# Editing a minibinder against a DUF1064 protein

The target is a DUF1064 domain-containing protein from unclassified Acidithiobacillales, possibly just one domain of it.

Target sequence: MKKKGPRVRNPRRKPDRYQNIEKHKHPDGTVCDSKRELKRYEELLLMQRAGVIRDLTVHPRYAITIGGTPIKIRSAGYPNGRHLTYVADFEYHDLERSKLVIEDVKMQSGFRTEVYKIKKALMEAMGYAITEY

Its site combines strand and loop residues, including Ile66, Thr69 to Arg74 and Leu84, with a helical stretch from Phe111 to Ala125. The binder has 89 residues and meets the site with its second and third helices.

Starting binder: QTFLERMAEVQDRTKREALELLRKGGLKNPPLLEAFDTLHDIFSDLLRQRQRSGSRSGAPPPPFDRALRIIARRMERFVRKIEREIRRR

In silico complex, binder last:
């Protein structure tokens, strides 16, 4: 029933609060950036409990370095500069393949910002394979 | 012309072309320009680091050269994107 009767049960929740709680937050307190990311997190949790992966990390952060040196940028409102970082959706160890997996969940549309594409390319130049799920 | 000279030329050319296009047509796409500025910052820092590394050691610089090529191509694409946005007027 898309309307909930006249109004006392569900008159009008604030969209941000309702959407954020139901779509993107896991009961364990973990906040995901999309519905697809949350679904993948739940899958990875099950795989970890089953002993298929270990060391699951949400939103791991990597310093982007070339030749061991961090890249510093000043654009986008950082006049004193900041180091360039990449944040993936998940990182875990695949026990069957004995390898580290760095994973980004792909949007349904396949859309990626130009900055994301640059950061992914730099991570690959550092020798990290980024798995797009 | 050496690899580093080619990369410095890409940097100078793409910046010059972007600035000229902005003077002619004005800015109509702030996110596009922000992305270009970010690319240019990354490229400038990489080029500076590569020049220091290669000059002193003579060691092979594969990670710098790969990254520089990737970013150079993206900067050239962004200039064409800016040009297309301005010419749609």

Every structure and binding effect here comes from computation, not measurement. Each step edits the current lead, the best design so far, and is compared with it. Edited residues always belong to the binder.

## Step 1: Threonine in place of Ile42

Ile42, in helix 2, packs against the target's Ile71 and Leu84. Can threonine do the same job?

Result: Predicted affinity decreases, and no reliable pose emerges. Threonine is also branched, but probably too small and polar for these greasy neighbours.

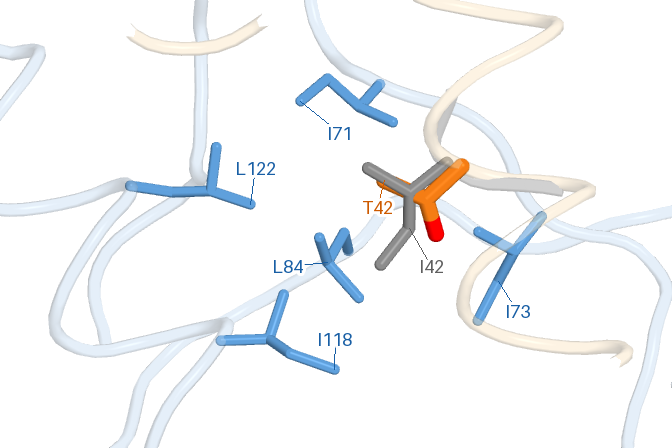
Threonine in place of Ile42, overlaid on the earlier pose near target Ile71 and Leu84, with the old side chain gray, the new orange and target residues blue. Dashes in these pictures mark polar contacts in a single prediction; a bond that most other predictions lack is treated as absent in the text.

## Step 2: Methionine in place of Leu46 and Arg74

Leu46, in helix 2, touches the target's Ile66 and Ile71. The binder's Arg74, in helix 3, forms a salt bridge with target Glu114 and lies against Lys117 and Ile118. What do two methionines do?

Result: The variant scores below the current lead, with no dependable pose. Either altered packing or the lost charge could be responsible.

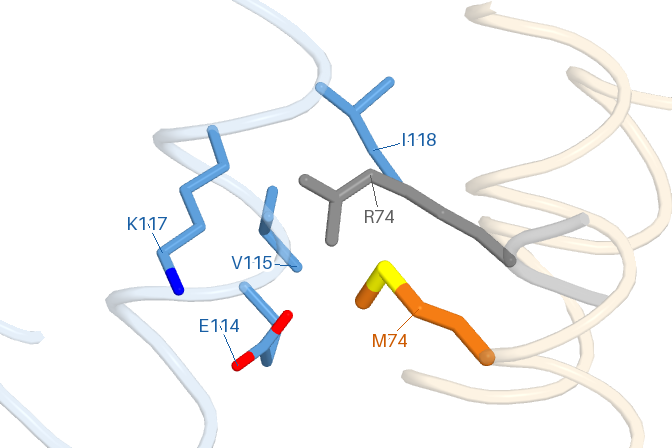
Methionine in place of binder Arg74, near target Glu114, Lys117 and Ile118.

## Step 3: Alanine in place of Leu46, isoleucine in place of Arg74

The same contacts, to the target's strand isoleucines and its helix, are at stake. Do shorter side chains suit them?

Result: The pair is predicted to destabilize the complex, and the pose is uncertain. Alanine may leave a cavity, though the edits cannot be separated.

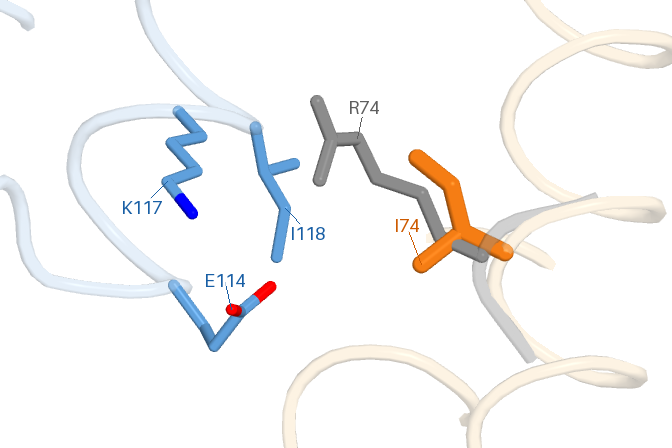
Isoleucine in place of binder Arg74, overlaid on the earlier pose near target Glu114, Lys117 and Ile118.

## Step 4: Alanine in place of Arg77

Arg77, in helix 3, has no lasting target contact. Does its side chain matter?

Result: Predicted affinity holds about level. Ala77 makes no steady contact either. The binder's Arg74 loses its bridge to target Glu114, suggesting that this bridge is dispensable.

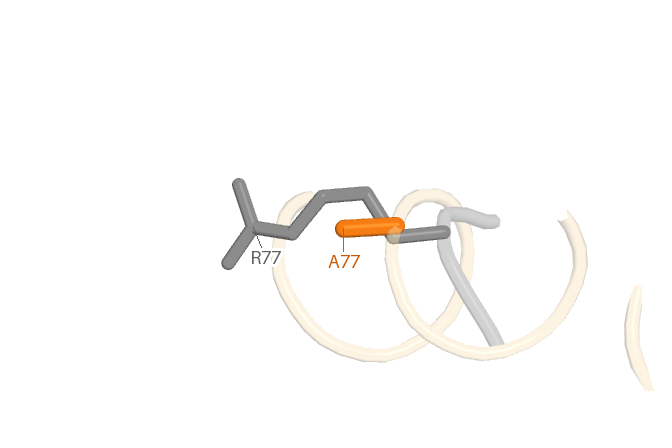
Alanine in place of Arg77, with no target residue near enough to draw.

## Step 5: Arginine in place of Phe64, methionine in place of Arg74

In helix 3, Phe64 rests on target Ile66, while Arg74 pairs with target Glu114. What follows if the charge changes position?

Result: The variant scores about even with the current lead. Arg64 still packs on target Ile66 and Met74 on Ile118, while binder Ile42 gains target Leu122. Nonpolar packing apparently can suffice at 74, which casts suspicion on position 46 in steps 2 and 3. The starting design remains the current lead.

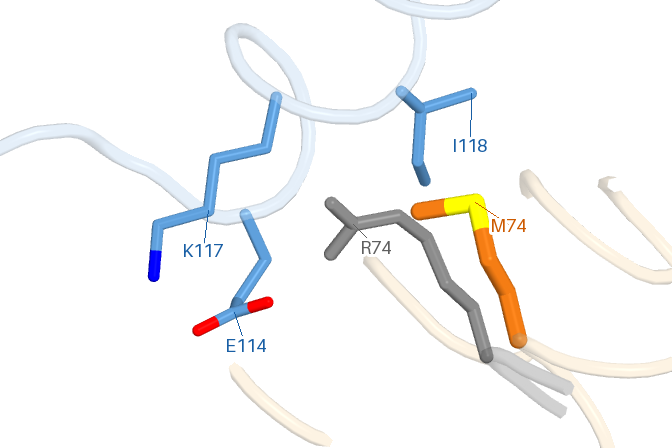
Methionine in place of binder Arg74, beside target Glu114, Lys117 and Ile118.

## Step 6: Isoleucine in place of Leu46, leucine in place of Pro63

Leu46 sits against the target's Ile66 and Ile71; Pro63, in helix 3, only grazes its Ile66 and Ala125. How does this pair fare?

Result: Predicted affinity increases, and both edits enter the current lead. Ile46 keeps the same partners, and Leu63 brushes target Ile66 and Gly67. These contacts do not explain the gain.

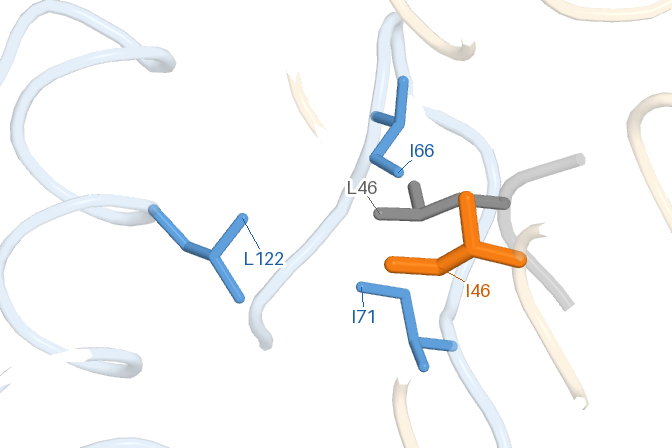
Isoleucine in place of Leu46, near target Ile66, Ile71 and Leu122.

## Step 7: Valine in place of Ile42, leucine in place of Asp45

Ile42 now touches target Leu84. Asp45, in helix 2, lies on target Ile71 and Lys72 and hydrogen-bonds to the latter's backbone. Can two nonpolar residues substitute?

Result: The variant scores far below the current lead and has no trustworthy pose. Valine offers less bulk and leucine's side chain cannot hydrogen-bond; either may hurt.

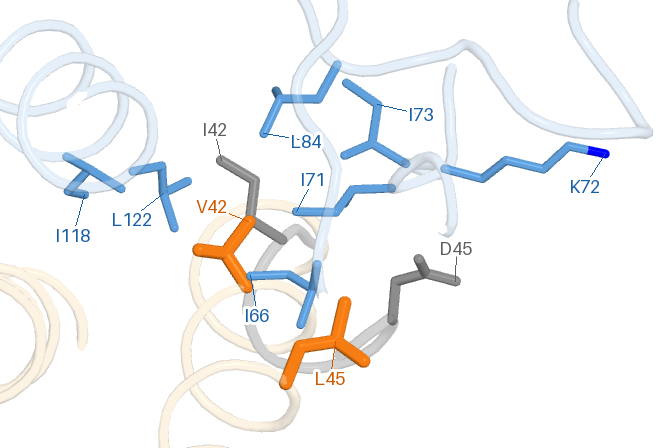
Valine in place of Ile42 and leucine in place of Asp45, near target Ile71, Lys72 and Leu84.

## Step 8: Leucine in place of Ile71

The binder's Ile71, in helix 3, packs against target Ile118. Is an isomer interchangeable here?

Result: Predicted affinity decreases sharply, leaving the pose unresolved. Since size and hydrophobicity hardly change, the position of the branch probably matters.

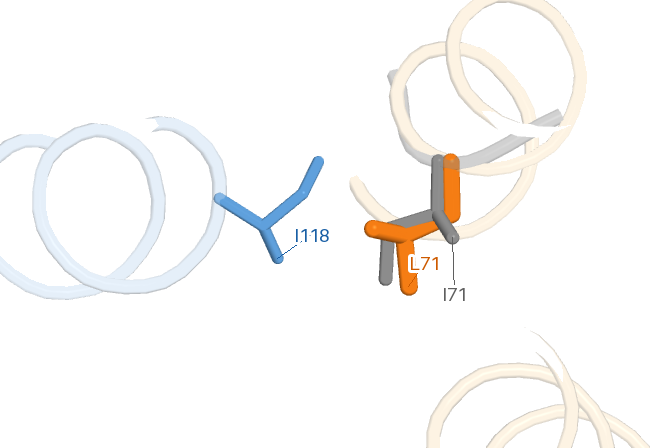
Leucine in place of binder Ile71, overlaid on the earlier pose near target Ile118.

## Step 9: Methionine in place of Ala67

Ala67, in helix 3, only just reaches the target's Ile66 and Leu122. What does a longer side chain do?

Result: The edit is predicted to stabilize the complex greatly and joins the current lead. Met67 packs against target Ile66, Ala121 and Leu122, probably filling a hydrophobic gap between strand and helix. Binder Gln49 also settles on target Thr69, and binder Leu63 on Ile66 and Ala125.

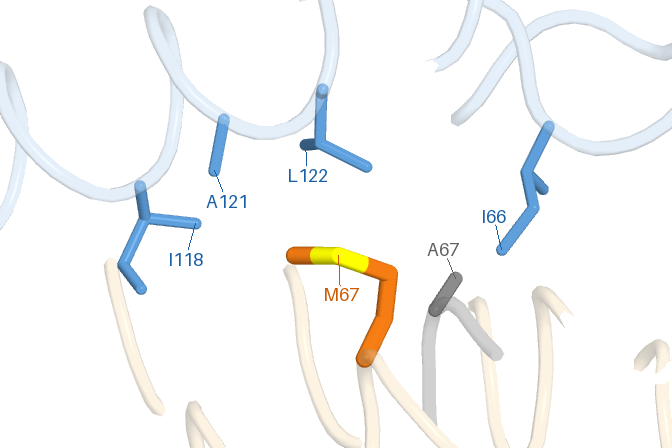
Methionine in place of Ala67, among target Ile66, Ala121 and Leu122.

## Step 10: Glutamate in place of Gln49

Gln49, in helix 2, touches target Thr69 and hydrogen-bonds to the backbone of Pro70. Will an acid of the same shape serve?

Result: Predicted affinity decreases steeply, with no credible pose. Proline's backbone offers only a carbonyl acceptor, so glutamate likely puts a negative charge where glutamine supplied a donor.

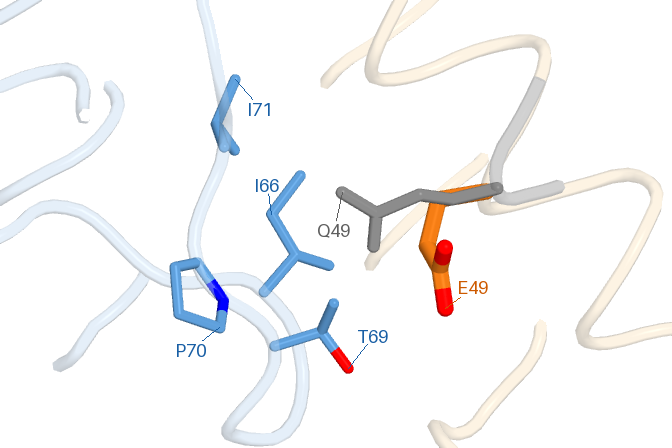
Glutamate in place of Gln49, near target Thr69 and Pro70.

## Step 11: Threonine in place of Gln49, methionine in place of Leu63

Gln49 bonds to target Pro70, and Leu63 rests on target Ile66 and Ala125. What happens when both change?

Result: This variant scores far below the current lead, its placement uncertain. Threonine may be too short to reach the carbonyl, but methionine could share the blame.

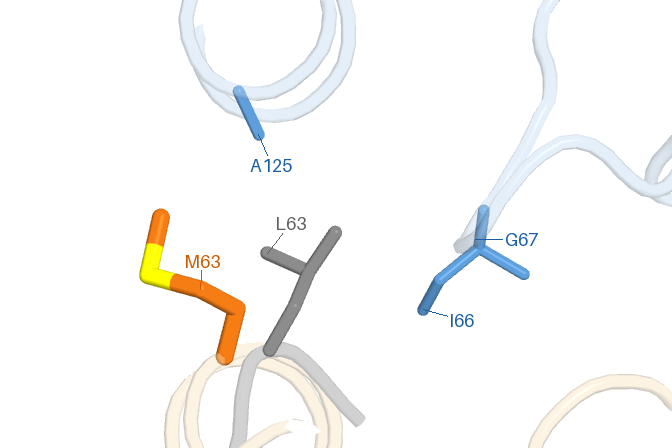
Methionine in place of Leu63, overlaid on the earlier pose near target Ile66, Gly67 and Ala125.

## Step 12: Isoleucine in place of Asp45, asparagine in place of Ile46

Asp45 bonds to the backbone of target Lys72, while Ile46 covers target Ile66 and Ile71. Can polar and nonpolar trade places?

Result: The swap is predicted to destabilize the complex severely, and no firm pose is found. It plausibly both removes a hydrogen bond and pushes an amide into a greasy patch.

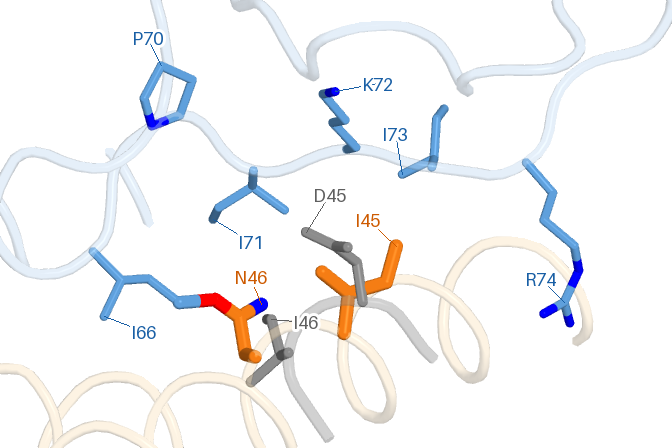
Isoleucine in place of Asp45 and asparagine in place of Ile46, near target Ile66, Ile71 and Lys72.

## Step 13: Aspartate in place of Pro31, glutamine in place of Lys81

Pro31, in helix 2, has no steady partner, and Lys81, in helix 3, skims target Phe111. What do edits at this edge bring?

Result: Predicted affinity increases, and the current lead takes both edits. Asp31 forms a salt bridge with target Arg112; Gln81 packs on Phe111 and bonds to the Gly110 backbone. Binder Asp37 and Asp41 gain bridges to target Arg74, although binder Leu39 and Leu63 lose target Ile118 and Ala125, respectively. Better charge matching may help, but neither edit is tested alone.

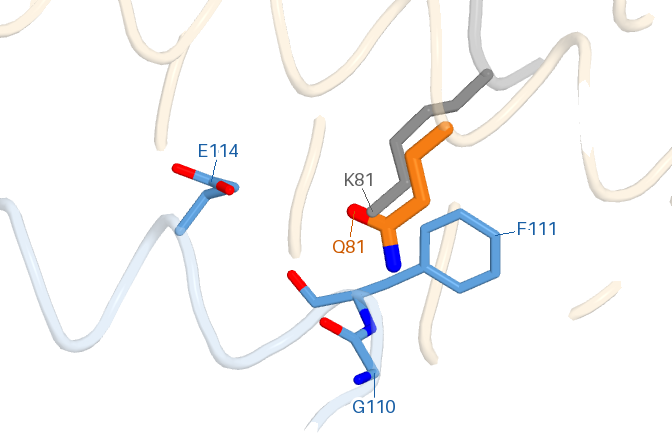
Glutamine in place of Lys81, near target Gly110, Phe111 and Glu114.

## Step 14: Serine in place of Ala35, isoleucine in place of Thr38

In helix 2, Ala35 touches target Phe111 and Thr38 touches Val115. Does changing their polarity matter?

Result: Predicted affinity barely moves, and the edits are not kept. Ser35 bonds to the backbone of target Phe111, Ile38 stays on Val115, and binder Asp31 adds packing on Arg112. The new bond may merely replace one to water.

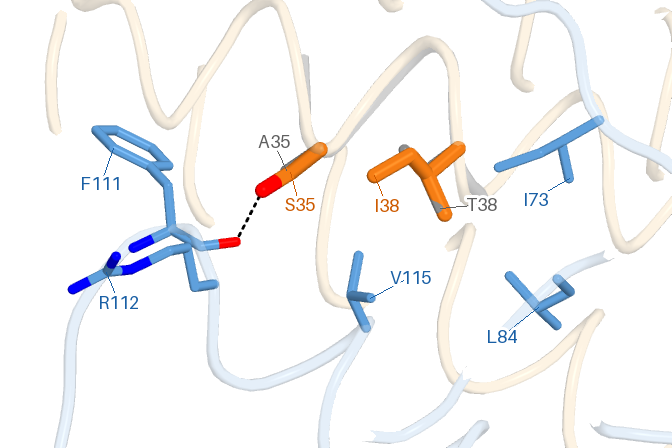
Serine in place of Ala35 and isoleucine in place of Thr38, near target Phe111, Arg112 and Val115.

## Step 15: Leucine in place of Ile82

Ile82, in helix 3, makes glancing contact with target Phe111. How does the isomer fare here?

Result: It scores about level with the current lead and is set aside. Leu82 has no steady partner, and nearby contacts reshuffle, with binder Gln81 bonding to target Glu114. Shape probably matters little at this fringe.

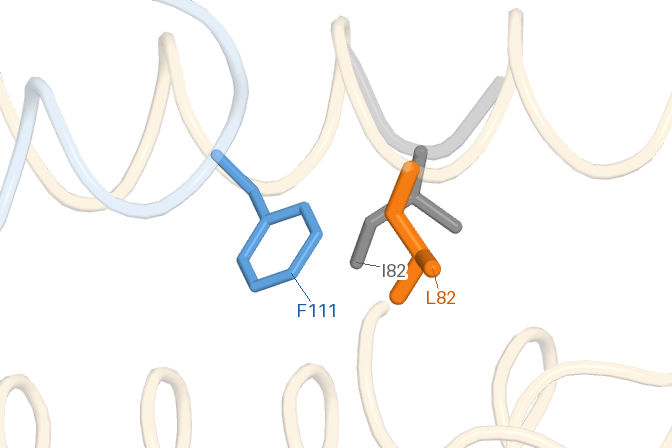
Leucine in place of Ile82, near target Phe111.

## Step 16: Serine in place of Asp45, aspartate in place of Pro60

Asp45 packs on target Ile71 and Lys72 and bonds to the latter's backbone; Pro60, in a loop, has no regular contact. What do these polar replacements do?

Result: Predicted affinity decreases. Ser45 keeps the bond but loses the packing, and Asp60 grazes target Ile66 and Gly67. Binder Asp37 and Asp41 lose their bridges to target Arg74, losses that may outweigh the contacts gained elsewhere.

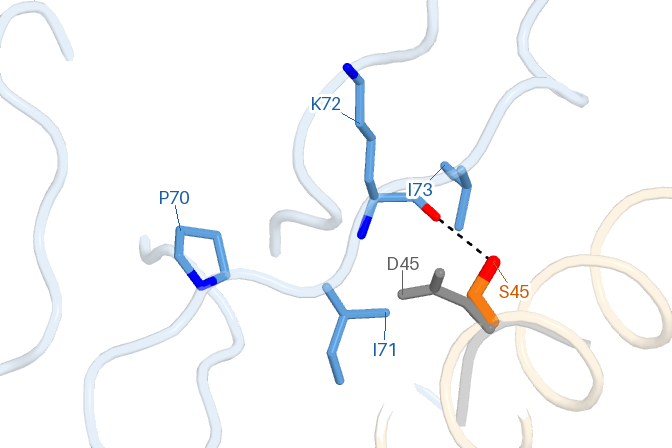
Serine in place of Asp45, near target Ile71 and Lys72.

## Step 17: Valine in place of Asp41 and Phe64

Asp41, in helix 2, packs on target Ile73 and Arg74, holding the latter by a salt bridge and a backbone hydrogen bond. Phe64 touches target Ile66. Can valines stand in?

Result: The design scores far below the current lead, without a convincing pose. Losing the aspartate's polar contacts is a likely cause, though reduced bulk at 64 may contribute.

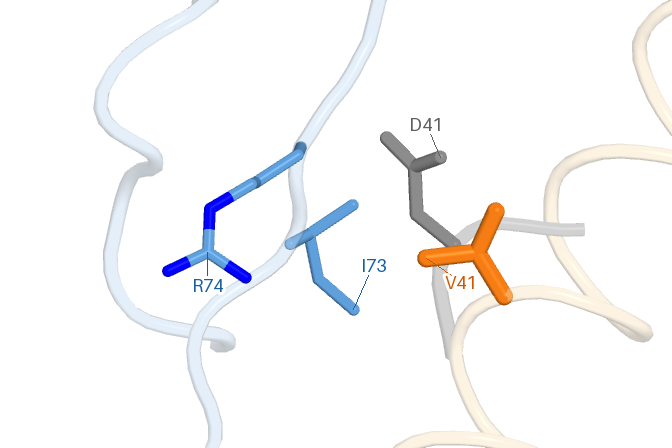
Valine in place of Asp41, near target Ile73 and Arg74.

## Step 18: Threonine in place of Ile42

Ile42 now packs against the target's Leu84 and Ile118. Does the edit from step 1 behave differently in this setting?

Result: Predicted affinity decreases markedly, again with no reliable pose. The position seems to need nonpolar bulk in both backgrounds.

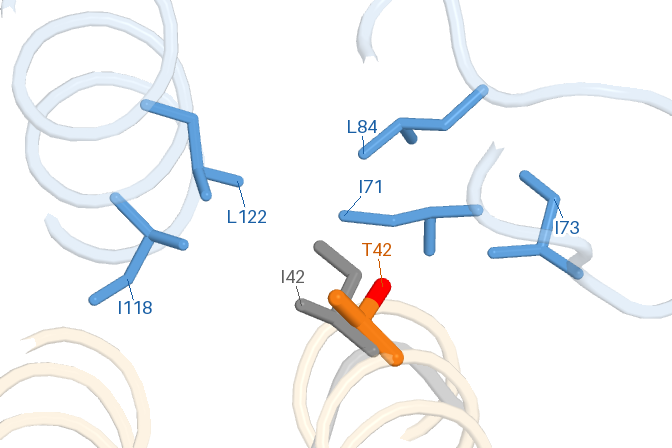
Threonine in place of Ile42, overlaid on the earlier pose near target Leu84 and Ile118.

## Step 19: Isoleucine in place of Gln49

Gln49 still touches target Thr69 and bonds to the Pro70 backbone. Is a nonpolar side chain enough?

Result: The edit is predicted to destabilize the complex. Ile49 keeps the Thr69 contact but loses the bond, and binder Asp37 and Asp41 each drop a polar link to target Arg74. All three replacements at 49 fit a need for a long hydrogen-bond donor.

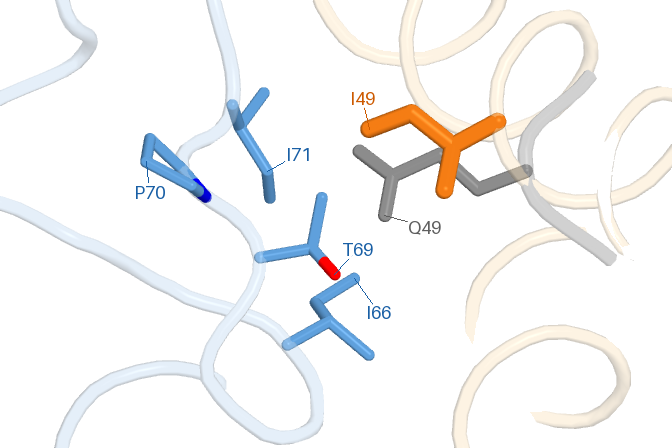
Isoleucine in place of Gln49, near target Thr69 and Pro70.

## What this target wants

The best design comes from step 13 and carries Asp31, Ile46, Leu63, Met67 and Gln81. Its predicted affinity is far above the start's, and its interface is modelled with confidence.

Final binder: QTFLERMAEVQDRTKREALELLRKGGLKNPDLLEAFDTLHDIFSDILRQRQRSGSRSGAPPPLFDRMLRIIARRMERFVRQIEREIRRR

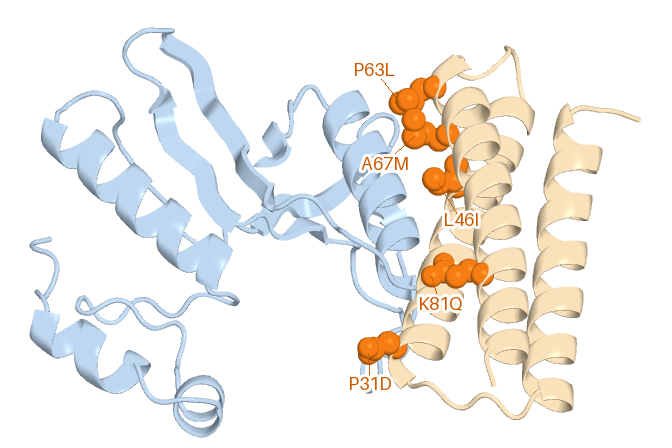
The final complex, with the target pale blue, the binder pale orange and side chains that differ from the start as orange spheres.

The predictions favor a closely fitted hydrophobic core: binder Ile42, Ile46, Met67 and Ile71 against the target's Ile66, Ile71, Leu84, Ile118 and Leu122. Methionine at 67 gives the clearest single gain, while threonine at 42 and leucine at 71 are best avoided.

Along the target's strand and adjoining loop, they favor binder Asp41, Asp45 and Gln49, which bond to the backbone of target Arg74, Lys72 and Pro70. Every variant replacing one of these scores lower, though only position 49 is tested alone.

At the rim, they favor acids facing the target's Arg74 and Arg112, with binder Gln81 beside target Gly110 and Phe111. Binder positions 35, 38, 77 and 82 appear more tolerant, and the bridge from binder Arg74 to target Glu114 looks optional.